Mutations in a minibinder against BamB

The target is the bacterial outer membrane protein assembly factor BamB.

Target sequence: MKLFRMMFLGLFFSTALITQVSAAPIEDYDFQQERMKLTPDSVMVISTFDSEDHVTAYTYAGVRLWNAPFHAKILSWQIAGDFVFIFSKDRKGTKTYITCLNRHTGAPIWQKP

Starting binder sequence: SEDSEMSLEEAQEVFNTIAENIEELLEAAAEDPEKREEYLRIAGLLQRFLERTRERIVELLEEEA

Predicted starting complex, target first:
């Protein structure tokens, strides 16, 4: 276990990277992610646990900011400004939904079939 | 702070996802010299995130022992 290296690296890089990260929004990168997307202040991840798909936002230090569980299968998603758009399909696979979340809180704003 | 909010299952899923994306970023950096600095910078950010998640997994495993 490399405990001391992790402590020092995390401290140094966190300070310097906070300054640089604010200048590099995810939409400006040519790097595409299926289950992870980046914003200047957060890492957003689609993951499956507790038998549900989740969209979860974390700080770059790994602290959970919010969590949005979905009773459906997430097919795709996109971050646009202050919004997260989630494209999902119900369990039977017969209906498709688009859900708009507040990017900062994870609260649903609207959902449309 | 509420260090127990993330379950072991969630932490393991997040760890694997971040680790996979770090690998993809490093591969992309090797293939694109124009974007290499950006990709390595992002990988560095994610490495700290990954180390924090590993620490959480260790904490959760120690609580079960």
């Amino acid at each position: 276990m490399k405990l001391f290296r992790m402590m020092f690296l995390g401290l140094f890089f966190s300070t310097a990277l906070i300054t640089q990260v604010s200048a590099a929004p995810i939409e400006d990168y040519d790097f595409q992610q299926e289950r992870m997307k980046l914003t200047p202040d957060s890492v957003m991840v689609i993951s499956t646990f507790d038998s549900e798909d989740h969209v979860t936002a974390y700080t770059y230090a790994g602290v959970r900011l919010w969590n949005a569980p979905f009773h459906a299968k997430i097919l795709s998603w996109q971050i646009a400004g202050d919004f997260v758009f989630i494209f999902s399909k119900d369990r039977k696979g017969t209906k498709t939904y688009i859900t708009c979340l507040n990017r900062h809180t994870g609260a649903p704003i609207w959902q449309k079939p | 702070s509420e260090d127990s909010e993330m379950s072991l299952e969630e932490a393991q899923e997040v760890f694997n996802t971040i680790a996979e994306n770090i690998e993809e970023l490093l591969e992309a950096a090797a293939e694109d010299p124009e974007k290499r600095e950006e990709y390595l910078r992002i990988a560095g950010l994610l490495q700290r995130f990954l180390e924090r998640t590993r620490e959480r997994i260790v904490e959760l495993l120690e609580e079960e022992a």

All structures and effects on binding here are a prediction model's presumably reasonable guesses, not measurements.

Relative to the starting design, T17I is predicted to make a better binder of BamB. On binder helix 1, threonine rests against target R35 and V45; isoleucine keeps both and reaches S47, probably covering this strand surface better. The pose shifts, bringing binder E13 to target R35 and S47, and binder I42 to target L38. This mutant becomes the incumbent, the design that later mutations build on.

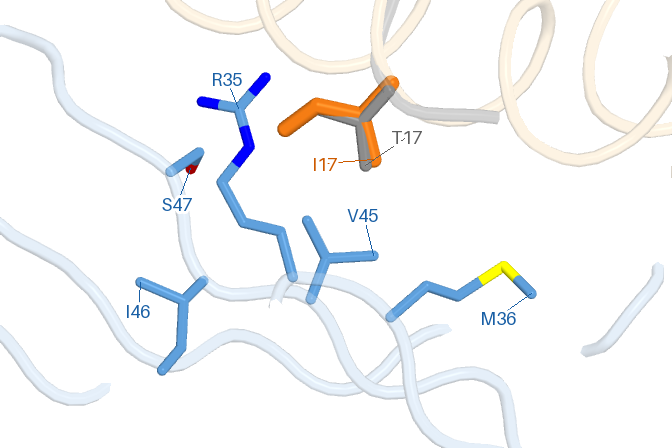
T17I beside target R35, V45 and S47, with the old side chain gray, the new one orange and target residues blue. Here and below, any dashes link polar atoms that lie close in one sampled model; the text goes by what most predictions agree on, which may be fewer bonds.

Our model suggests that E9G, E10P and E24D together greatly hinder recognition. In the incumbent, binder E9 and E10 lie against target F49 and hydrogen-bond to the target's D50 backbone and Y58, respectively; E10 also forms a salt bridge with target R64. The mutant cannot be placed reliably. Glycine and proline remove those side chains and may also destabilize helix 1.

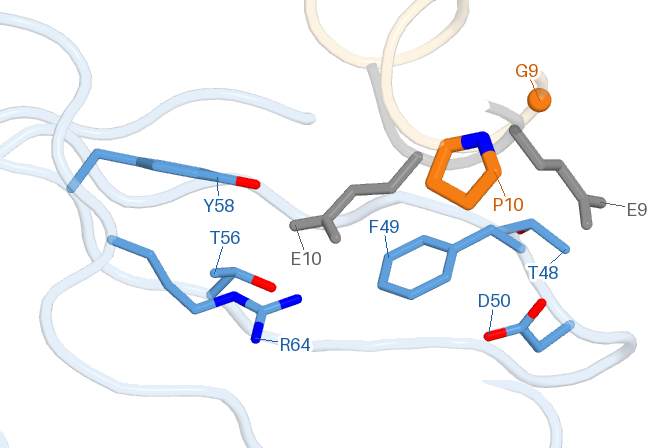
E9G and E10P, laid onto the earlier pose, near target F49, D50, Y58 and R64.

With E13V installed, the binder is expected to prove superior. This helix 1 position gives up its salt bridge to target R35 but stays against S47, and in the shifted pose binder R52 hydrogen-bonds to the backbone of target G62. A compact nonpolar group may suit this spot better than a charge. V13 is kept.

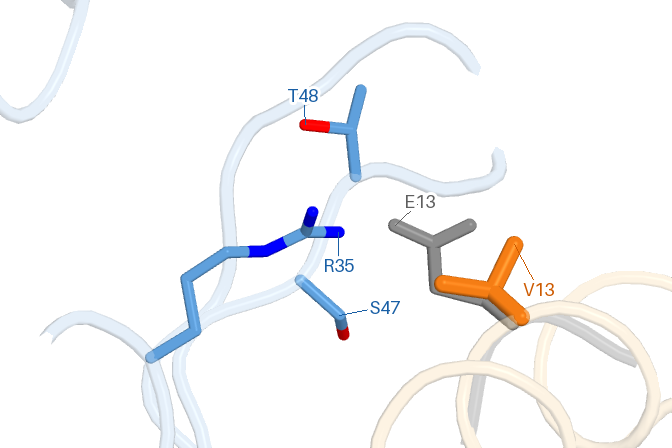
E13V near target R35 and S47, with the old binder laid onto the new pose.

I18A, when placed in the incumbent, shifts predicted binding unfavorably. The helix 1 isoleucine only grazes target M36, V43 and V45, and alanine grazes M36 alone. The binder moves, and its R52 loses target G62. The larger side chain may help seat the helices despite its light contacts, and I18 stays.

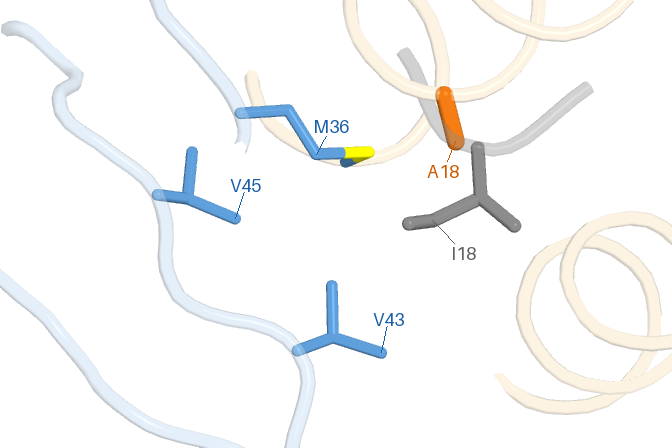
I18A beside target M36, V43 and V45.

Relative to the incumbent, N21A, Q47H and F49I make a much poorer binder in the model. Binder position 21 trades target Q33 for F31 while keeping M36. On helix 2, H47 meets target F12, and I49 adds target V43 to Y58 and G62. These contacts do not explain the drop, though losing the aromatic ring beside target Y58 may contribute.

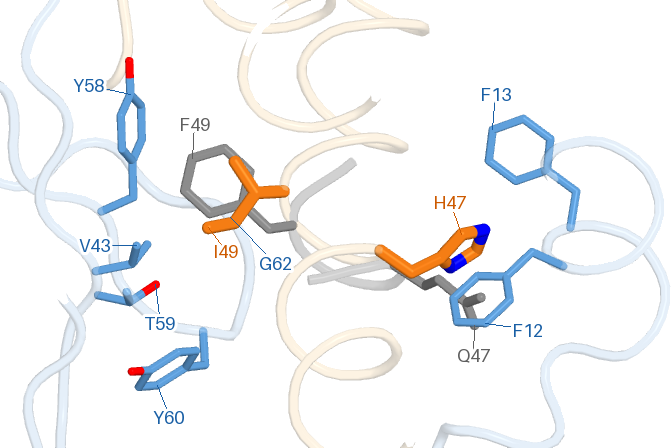
F49I and Q47H with target F12, V43, Y58 and G62.

Our model suggests that V13M, E27D and L46F severely impair recognition. Beforehand, binder V13 touches target S47, binder E27 has no lasting contact, and L46 on helix 2 nestles among target M36, V43 and Y60. No dependable pose emerges for the mutant. Crowding by either larger side chain is plausible but unproven.

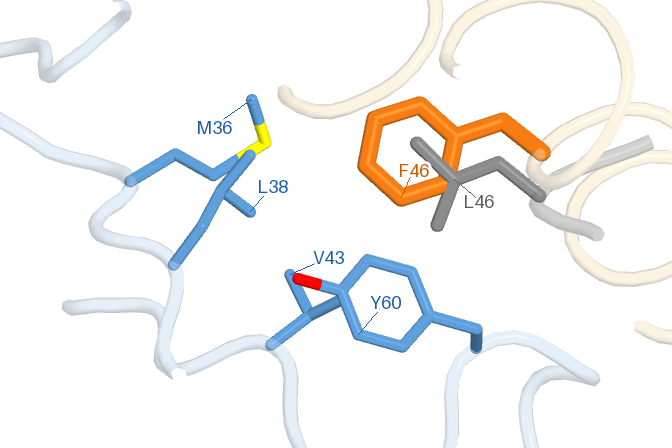
L46F among target M36, L38, V43 and Y60.

With E24D, L40G and L46Y installed, the binder is predicted to be far inferior. Binder Y46 keeps target M36 but exchanges V43 and Y60 for L38, and the shorter binder D24 leaves target F31. As the pose shifts, binder V14 and R52 lose target Y58 and G62. Tyrosine may fit the nonpolar patch badly, while glycine could loosen helix 2.

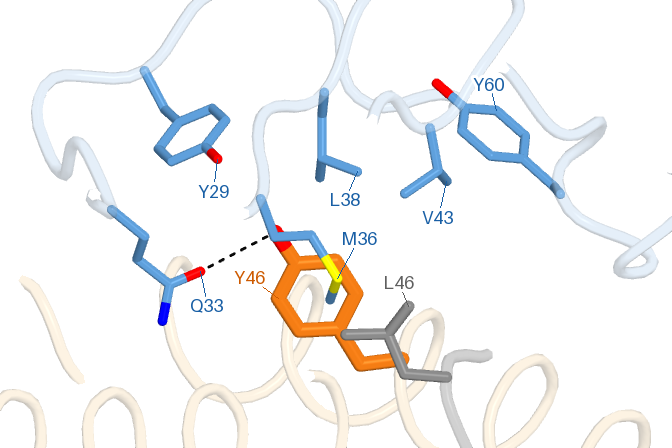
L46Y with target M36, L38, V43 and Y60.

I22V, E37K and L46V, when placed in the incumbent, shift computed binding sharply for the worse. Binder positions 22 and 37 have no lasting target contact before or after. V46 reaches only target L38, leaving M36, V43 and Y60, and binder R52 again loses target G62. Valine may be too short here, although the other mutations could act indirectly.

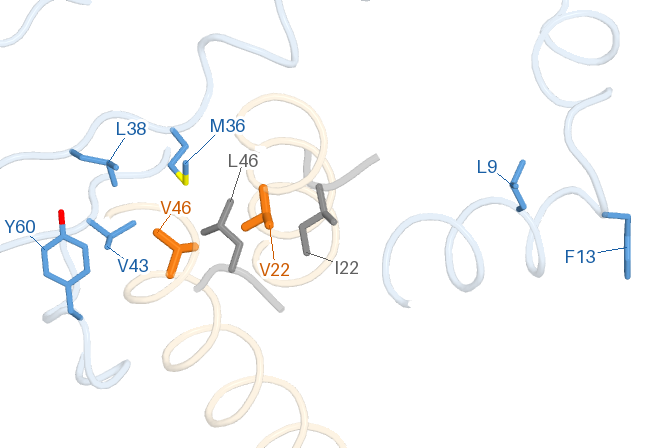
L46V and I22V with target M36, L38, V43 and Y60.

Relative to the incumbent, N21S, I42R and L45I give a better predicted binder. Binder S21 keeps target M36 and makes a backbone hydrogen bond with Q33. On helix 2, R42 keeps target L38 and trades Y29 for a salt bridge with D30, while I45 stays on target Y60. The pose shifts, adding binder L25 on target Q33 and binder A28 on target F31. A closer hold on this target loop seems to outweigh the loss of binder R52's bond to target G62. All three mutations carry forward.

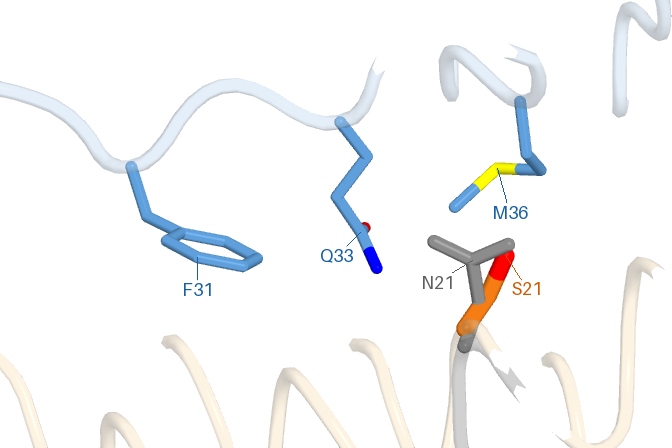
N21S beside target F31, Q33 and M36.

Our model suggests that S4Y has little effect on recognition. In the binder's N-terminal loop, serine and tyrosine alike only brush target V63 and R64, so the ring apparently finds nothing more to hold. The incumbent stands.

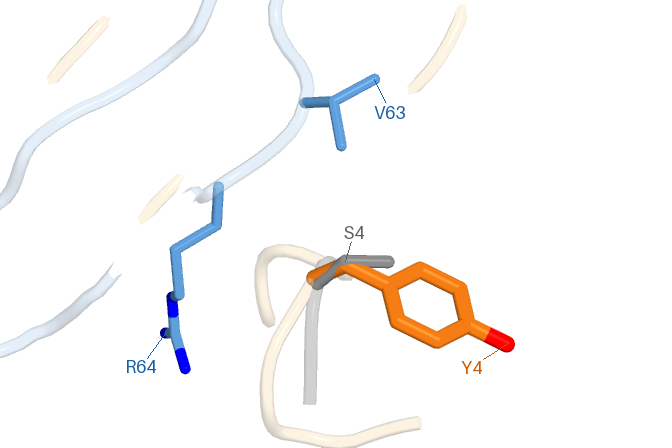
S4Y near target V63 and R64, with the old binder laid onto the new pose.

With D3E, V13E and I17D installed, the binder is expected to be much weaker. In the incumbent, D3 makes a backbone hydrogen bond with target R64, and V13 and I17 together cover target R35, V45 and S47. The mutant has no trustworthy placement. Earlier designs dock with E13, so suspicion falls mainly on D17, which would press a charge against the target's nonpolar V45.

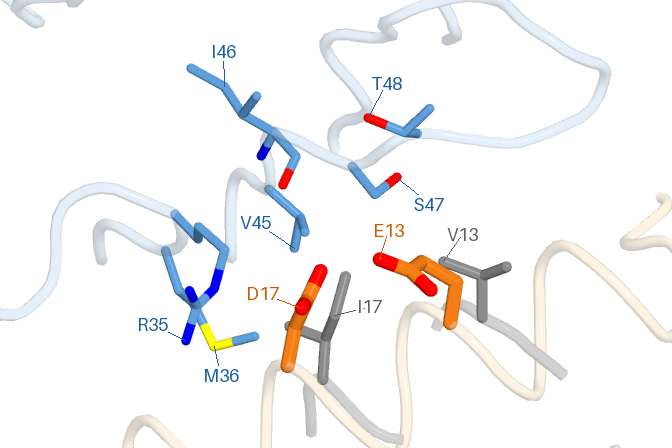
I17D and V13E near target R35, V45 and S47.

E20K, when placed in the incumbent, leaves predicted binding about where it was. Reversing this helix 1 charge removes a salt bridge to target R35, and binder E24 slips off target F31 as the pose moves. The bridge appears dispensable, perhaps because water competes for it. The mutation is not kept.

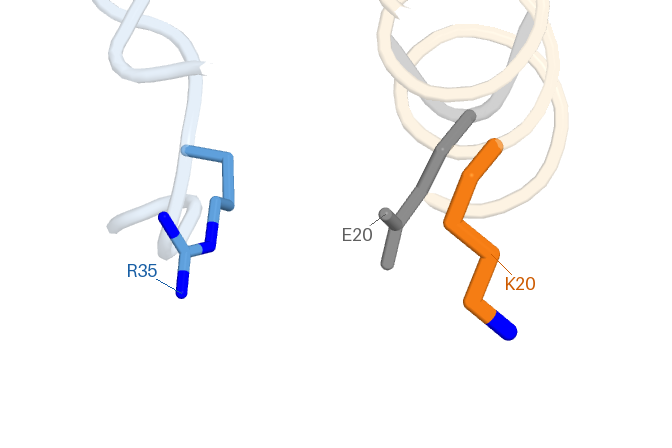
E20K beside target R35.

Relative to the incumbent, E31Y, K35W and L46F make a far poorer modelled binder. Binder positions 31 and 35 lose faint contacts with target K2 and Y29. F46 retains target M36 and V43, but binder S21 and E24 lose their hydrogen bonds to target Q33, and binder L25 leaves target F31. The ring may disturb the neighboring target loop, though its effect is not isolated.

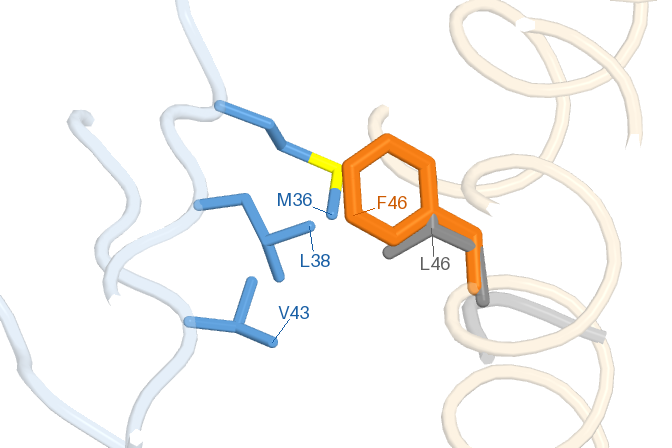
L46F beside target M36, L38 and V43.

Our model suggests that E24W, E31Y and R42L strongly hinder recognition. Binder L42 touches target Y29 and L38 but cannot replace arginine's salt bridge to D30. Binder W24 lies on target F31 and Q33 without glutamate's hydrogen bond, and binder S21 also loses its bond to Q33. Binder Y31 finds no steady partner. Nonpolar bulk seems a poor substitute for polar pairing along this loop.

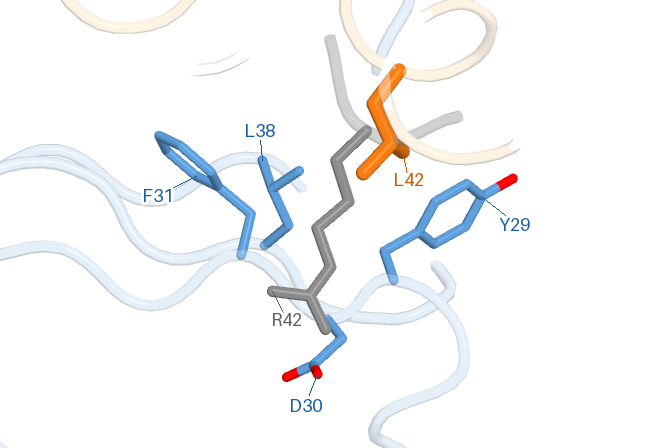
R42L with target Y29, D30, F31 and L38.

With S4G, E5K and R52H installed, the binder is predicted to prove superior. Binder loop positions 4 and 5, which only skimmed target R64, now hydrogen-bond with it, G4 backbone to backbone, and binder M6 gains target G62. On helix 2, H52 stays against target A61 without arginine's hydrogen bond. Glycine's flexibility may let the loop settle closer, but the credit cannot be separated. This mutant becomes the incumbent.

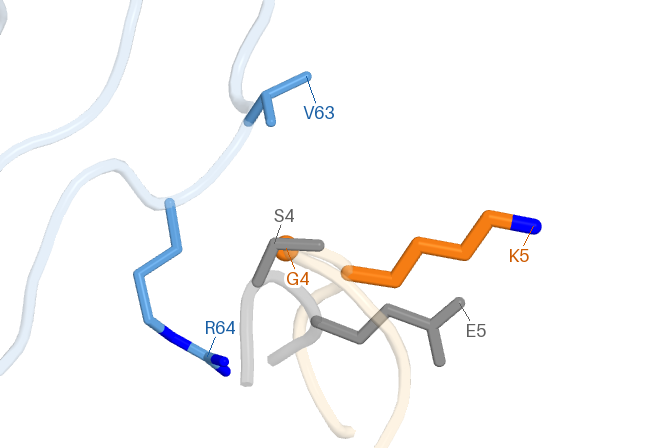
S4G and E5K beside target V63 and R64.

S21K, E24G and K35R, when placed in the incumbent, shift predicted binding unfavorably. Binder positions 21 and 24 lose their hydrogen bonds to target Q33, and position 35 leaves target D28. Binder L25, A28 and Y39 all come off target F31, suggesting a general loosening along that loop. The mutant is set aside.

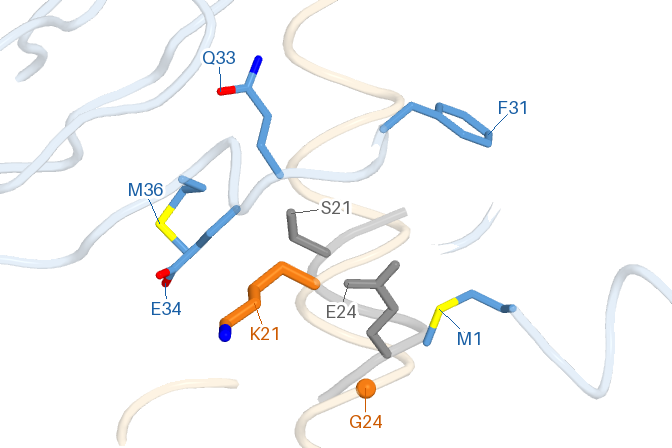
S21K and E24G near target F31, Q33 and M36.

The best design carries S4G, E5K, E13V, T17I, N21S, I42R, L45I and R52H. It is predicted to bind far better than the start, with a confidently modelled interface.

Final binder sequence: SEDGKMSLEEAQVVFNIIAESIEELLEAAAEDPEKREEYLRRAGILQRFLEHTRERIVELLEEEA

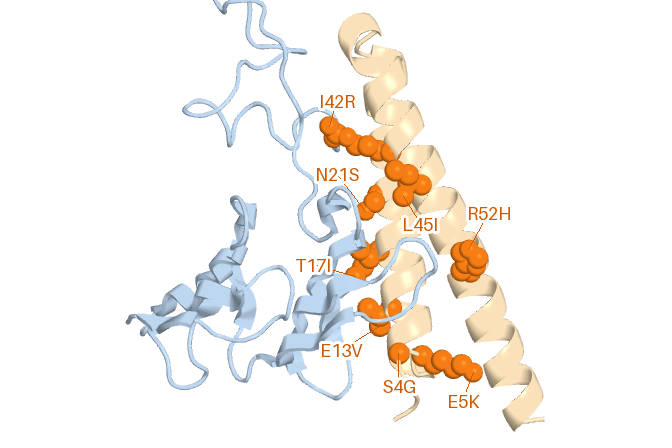
The final complex, with BamB pale blue, the binder pale orange and side chains that differ from the start as orange spheres.

The predictions favor nonpolar side chains over BamB's strands: binder V13 and I17 across target S47 and V45, with I18 rather than alanine alongside. Single mutations support these choices. Combined mutations point less firmly to binder L46 on target M36, L38 and V43, and binder F49 against target Y58 and Y60. Every mutant replacing L46 fares far worse, though each also carries other changes.

Around that center, the predictions favor polar partners for the target's loops: binder R42 for target D30, binder S21 and E24 for target Q33, and binder E10 and a flexible G4–K5 stretch for target R64. Binder L25, A28 and Y39 cover target F31, while salt bridges to target R35 appear optional. The changes to avoid, on this computed evidence, are charge at binder positions 13 and 17, aromatic or shorter side chains at 46, glycine or proline within the helices, and loss of the bonds to target D30 and Q33.